# Variants of an antibody Fv against the RRM domain of Binding partner of ACD11 1

The target was the RRM domain of *Arabidopsis thaliana* Binding partner of ACD11 1: RSVKVGNLSSGATEHDIKEFFSFSGEVESIDIQSNEHSAYVTFKETQGAETAVLLSGASIADQSVIIELAPN

The starting antibody Fv comprised these heavy and light variable domains: VH: QVELVQSGAEVKKPGESLKISCKGSGYTLTNALVGWVRQAPGKGLEWMGIIVVKTSSSRYSPSFQGQVTISADKSISTAYLQWSSLKASDTAMYYCATVNPKYMTFDYWGQGTLVTVSS VL: DIALTQPASVSGSPGQSITISCTGTSSDIGGFNHVSWYQQHPGKAPKLMIYDVSKRQSGVSNRFSGSKSGNTASLTISGLQAEDEADYYCSSYVGRPLVWVFGGGTKLTVL

The site was largely helical, presenting target Phe20, Phe23, Leu54 and Leu55 among polar residues such as Glu19 and Thr51, and extended to a strand bearing Ala58 and Ser59. Numbering is sequential along each chain. All effects on binding described here, like the structures themselves, were computed by a prediction model and were not measured in a laboratory. Each round mutated the best design so far, termed the parent.

## Heavy N31W

The modelled interface deteriorated with heavy N31W in CDR-H1. Asparagine had only grazed target Leu54, and the variant could not be placed reliably on the target. The much larger indole may have lacked room at this edge of the site.

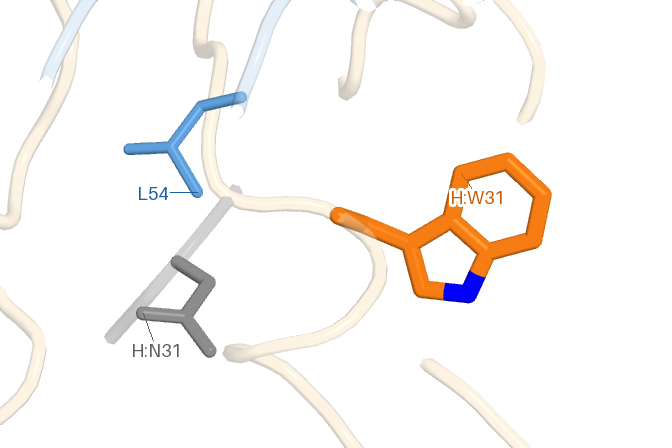
Heavy N31W overlaid on the parent's pose near target Leu54, with the old side chain gray, the new one orange and the target blue. Dashes in these pictures mark polar contacts in a single prediction; the text goes by what most predictions agree on, which may be fewer bonds.

## Light Y93W

Light Y93W, in CDR-L3, also made the modelled interface deteriorate. Tyrosine had made marginal contact with target Phe20 and Ser59, whereas tryptophan yielded no dependable pose. A wider ring, lacking the hydroxyl, may have disturbed the loop.

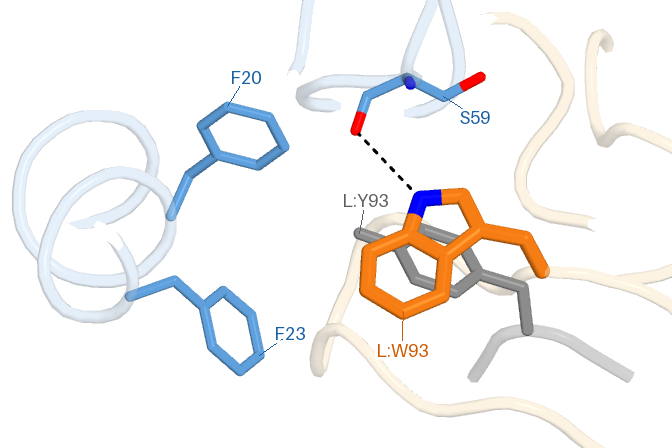
Light Y93W beside target Phe20, Phe23 and Ser59.

## Heavy L33F

With heavy L33F in CDR-H1, the modelled interface deteriorated. Leucine had rested against target Leu55, a natural pairing of aliphatic side chains, but the variant's placement was uncertain. Since phenylalanine is also hydrophobic, size or shape was the likelier difficulty.

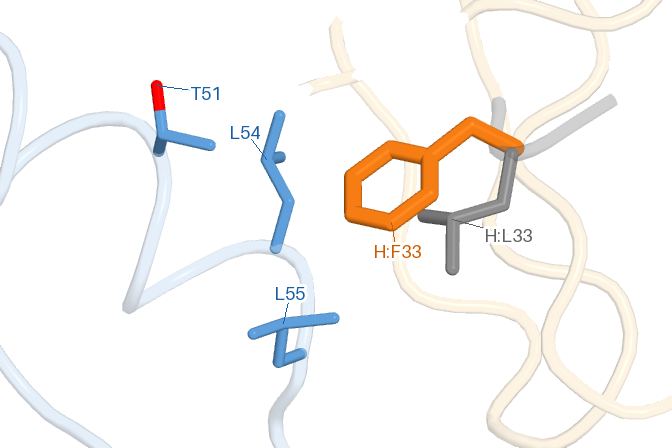
Heavy L33F with target Thr51, Leu54 and Leu55.

## Heavy P101V

Heavy P101V in CDR-H3 improved the modelled interface, and this variant became the parent. Proline had packed against target Leu55; valine kept that contact and also reached target Ala58. Its compact, branched side chain probably suited the nonpolar surface between helix and strand, although releasing proline's backbone constraint may have contributed.

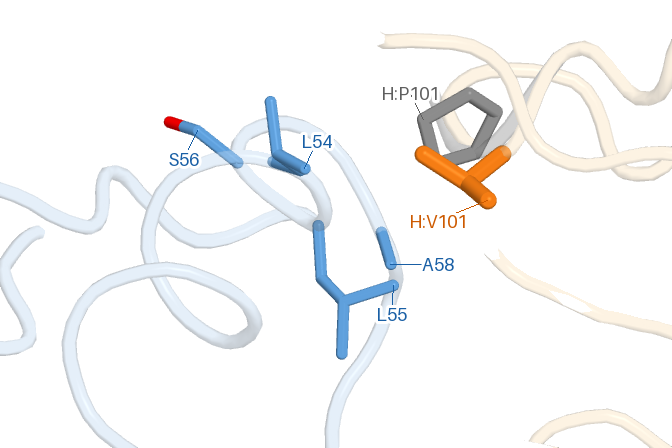
Heavy P101V with target Leu54, Leu55, Ser56 and Ala58.

## Heavy V101W

At the same position, heavy V101W caused the modelled interface to deteriorate sharply. Valine's contacts with target Leu55 and Ala58 gave way to a complex with no reliable arrangement. The space that accepted valine was presumably too small for tryptophan.

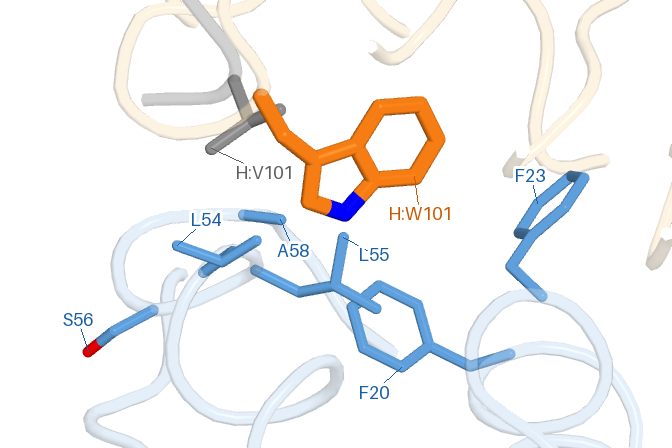
Heavy V101W among target Phe20, Phe23, Leu55 and Ala58.

## Heavy M104S/light P97D

A large deterioration of the modelled interface followed heavy M104S/light P97D. In the parent, heavy Met104 in CDR-H3 lay against target Ala58, and light Pro97 in CDR-L3 against target Phe20. The variant had no trustworthy pose. Both mutations exchanged nonpolar surface for polar groups, so either could have been responsible.

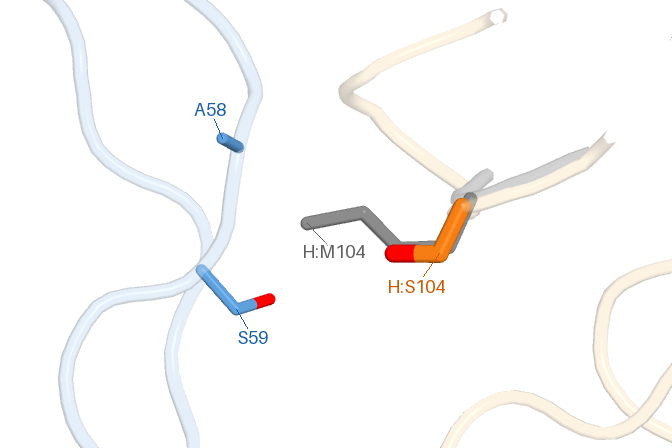
Heavy M104S superimposed on the parent's pose, with target Ala58 and Ser59.

## Heavy T28S/V52A

The modelled interface improved with heavy T28S/V52A, and both mutations were carried forward. Heavy position 28, in CDR-H1, had no persistent target contact before or after. In CDR-H2, heavy Ala52 preserved valine's packing against target Phe23, while nearby heavy Thr55 gained packing against target Thr51. The smaller alanine may have let the loop settle closer, but neither mutation was tested alone.

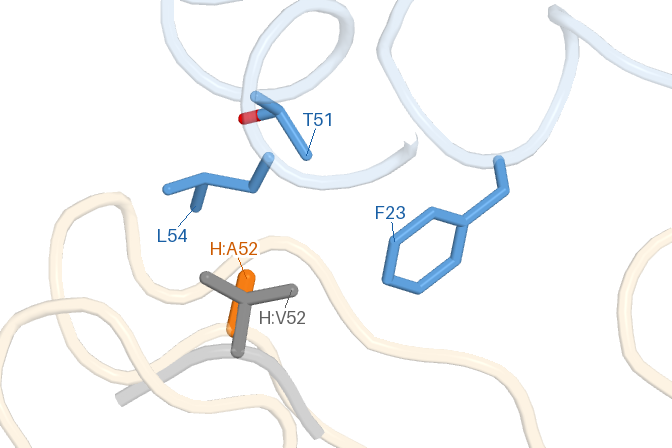
Heavy V52A with target Phe23, Thr51 and Leu54.

## Light Q57S

Light Q57S in CDR-L2 improved the modelled interface and was retained in the parent. Neither glutamine nor serine touched the target consistently, so the contacts did not explain the gain.

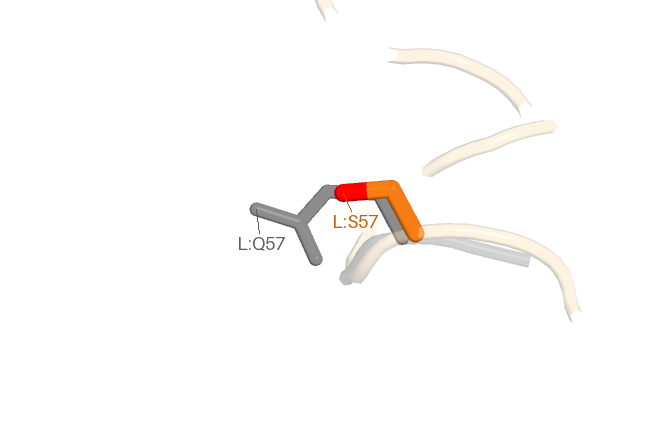
Light Q57S, with no target residue near enough to be drawn.

## Heavy V101H

When heavy V101H was introduced, the modelled interface deteriorated markedly. Valine in this parent packed against target Ala58, whereas histidine met target Leu55. Packing was also lost between heavy Asn31 and target Leu54 and between light Pro97 and target Glu19, as was the hydrogen bond from heavy Ser57 to target Thr51. Such scattered losses suggested that the larger, more polar ring had shifted the Fv.

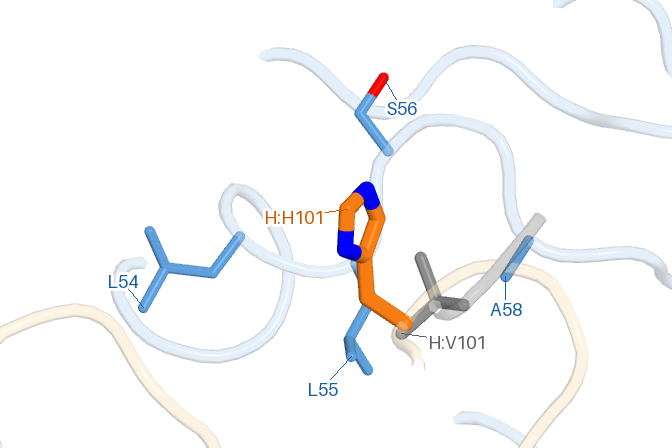
Heavy V101H near target Leu54, Leu55, Ser56 and Ala58.

## Heavy N31D

Heavy N31D left the modelled interface essentially unchanged in quality, and the parent was kept. Asparagine by now packed against target Leu54, which aspartate merely brushed, and light His34 lost its hydrogen bond to target Ser59. The contacts did not show why these losses cost so little, though aspartate's similar size may have made it easier to accommodate than tryptophan.

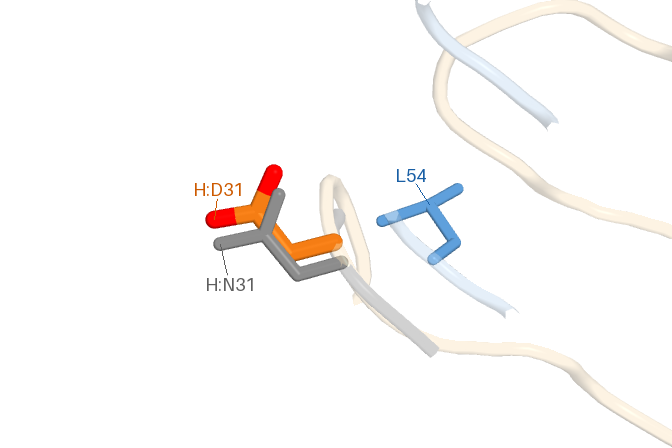
Heavy N31D beside target Leu54.

## Heavy K102N/light L98N

The combination heavy K102N/light L98N made the modelled interface deteriorate. In CDR-H3, heavy Lys102 had skimmed target Gly57, and asparagine made similarly faint contact with Ser56 and Gly57. In CDR-L3, light position 98 traded packing against target Phe23 for a hydrogen bond to the backbone of target Glu19.

Light Arg96 gained a salt bridge with target Asp16, but heavy Asn31, heavy Val101 and light Pro97 ceased to pack against target Leu54, Ala58 and Glu19, respectively. The new polar contacts apparently did not repay the lost packing, although each mutation's share remained unresolved.

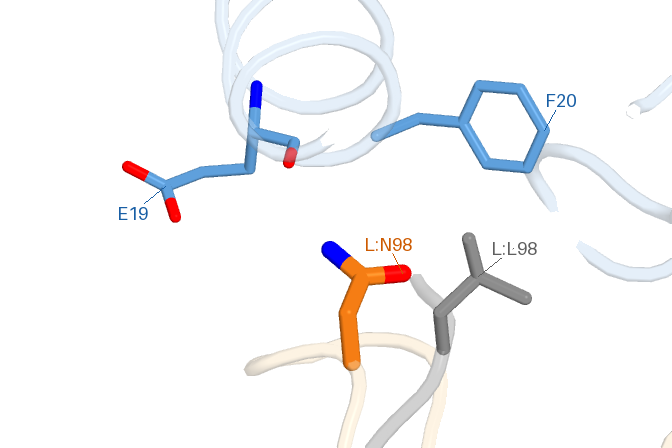
Light L98N with target Glu19 and Phe20, the parent overlaid on the variant's pose.

## Heavy S57D/light P97E

The modelled interface deteriorated severely under heavy S57D/light P97E. Heavy Ser57 in CDR-H2 had touched target Phe23 and hydrogen-bonded to Thr51, while light Pro97 had covered target Glu19 and Phe20. No convincing pose remained. Burying carboxylates beside aromatic rings, or repulsion from target Glu19, could have accounted for this, but the mutations were not separated.

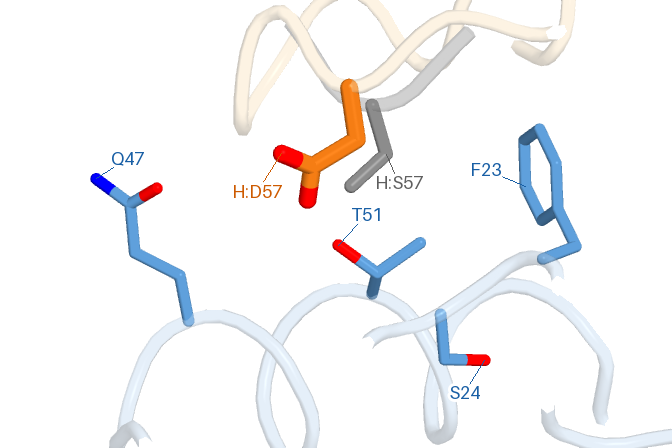
Heavy S57D overlaid on the parent's pose, with target Phe23, Ser24, Gln47 and Thr51.

## Light P97K

Light P97K alone produced a steep deterioration of the modelled interface. Proline had lain against target Glu19 and Phe20, and with lysine the Fv could not be positioned confidently, despite a charge complementary to the glutamate. As the paired variants with acidic residues here also fared badly, proline's rigid, nonpolar ring probably mattered more than the sign of the charge.

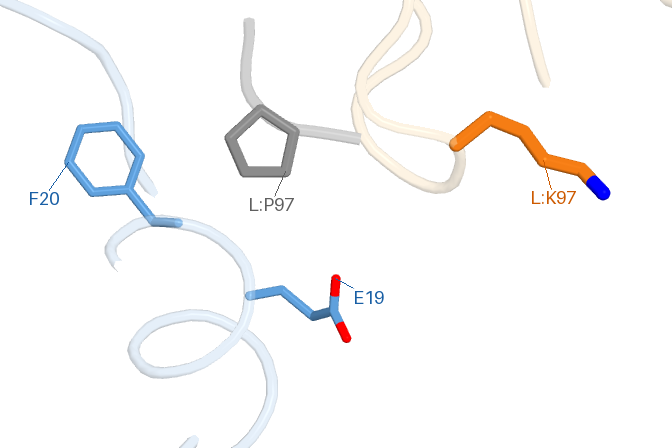
Light P97K superimposed on the parent's pose, near target Glu19 and Phe20.

## Heavy A52S

Heavy A52S caused the modelled interface to deteriorate. Alanine's packing against target Phe23 was replaced by glancing contacts with Phe23, Thr51 and Leu54, and heavy Thr55 no longer packed against target Glu50. A hydroxyl seemed poorly suited to this mostly nonpolar patch.

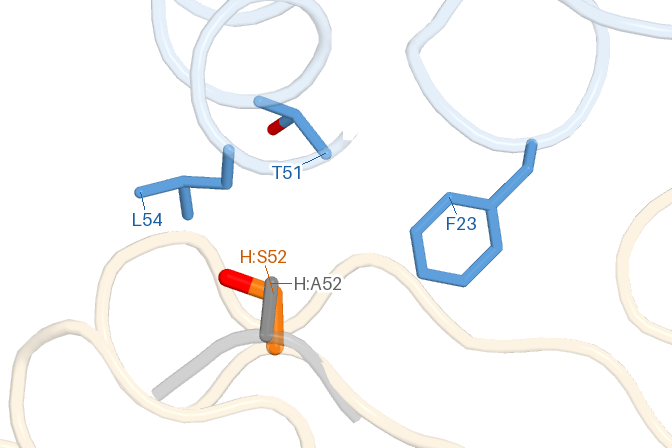
Heavy A52S beside target Phe23, Thr51 and Leu54.

## Heavy S57G

After heavy S57G, the modelled interface deteriorated. Glycine lacked serine's hydrogen bond to target Thr51 and scarcely reached Phe23, against which serine had packed. Heavy Asn31 also lost its packing against target Leu54. Removing the side chain may have both freed the loop from the helix and made it more flexible.

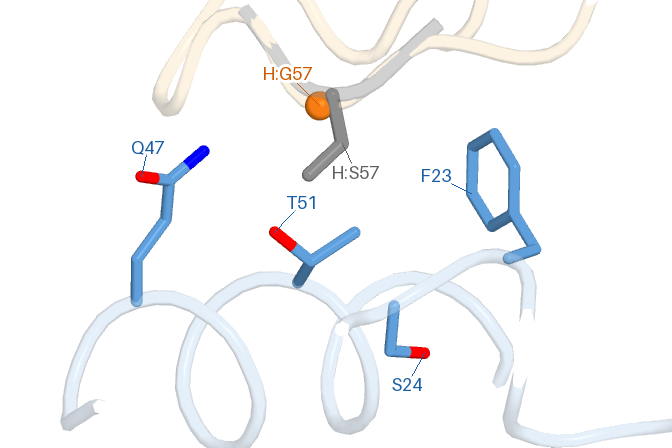
Heavy S57G with target Phe23, Ser24, Gln47 and Thr51.

## Heavy T28S/V52A/P101V/light Q57S

The best design combined heavy T28S/V52A/P101V with light Q57S: VH: QVELVQSGAEVKKPGESLKISCKGSGYSLTNALVGWVRQAPGKGLEWMGIIAVKTSSSRYSPSFQGQVTISADKSISTAYLQWSSLKASDTAMYYCATVNVKYMTFDYWGQGTLVTVSS VL: DIALTQPASVSGSPGQSITISCTGTSSDIGGFNHVSWYQQHPGKAPKLMIYDVSKRSSGVSNRFSGSKSGNTASLTISGLQAEDEADYYCSSYVGRPLVWVFGGGTKLTVL

Its modelled interface was greatly improved over the start, although it was predicted with only moderate confidence.

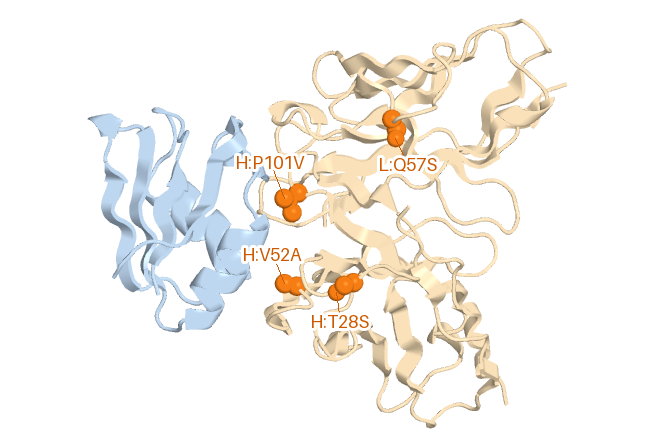
The whole final complex, with the target pale blue, the binder pale orange and side chains differing from the start as orange spheres.

The predictions favored close, mostly nonpolar packing around target Phe23, supplied by heavy Leu33, Ile50 and Ala52 and light Leu98. They also favored a compact valine at heavy 101 against target Ala58, and proline at light 97 against target Glu19 and Phe20. Polar side chains completed the interface: the small hydroxyl residues heavy Thr55 and Ser57 hydrogen-bonded to target Thr51, heavy Arg59 to target Ser22, and light His34 to target Ser59.

The predictions disfavored larger aromatic side chains at heavy 31, 33 and 101 and light 93, as well as serine at heavy 52, glycine at heavy 57 and lysine at light 97. Acidic residues at heavy 57 and light 97, and polar replacements for heavy Met104 and light Leu98, were suspect only from paired mutations. Overall, the modelled target preferred side chains of modest size that fitted its hydrophobic surface to added bulk or charge at its centre.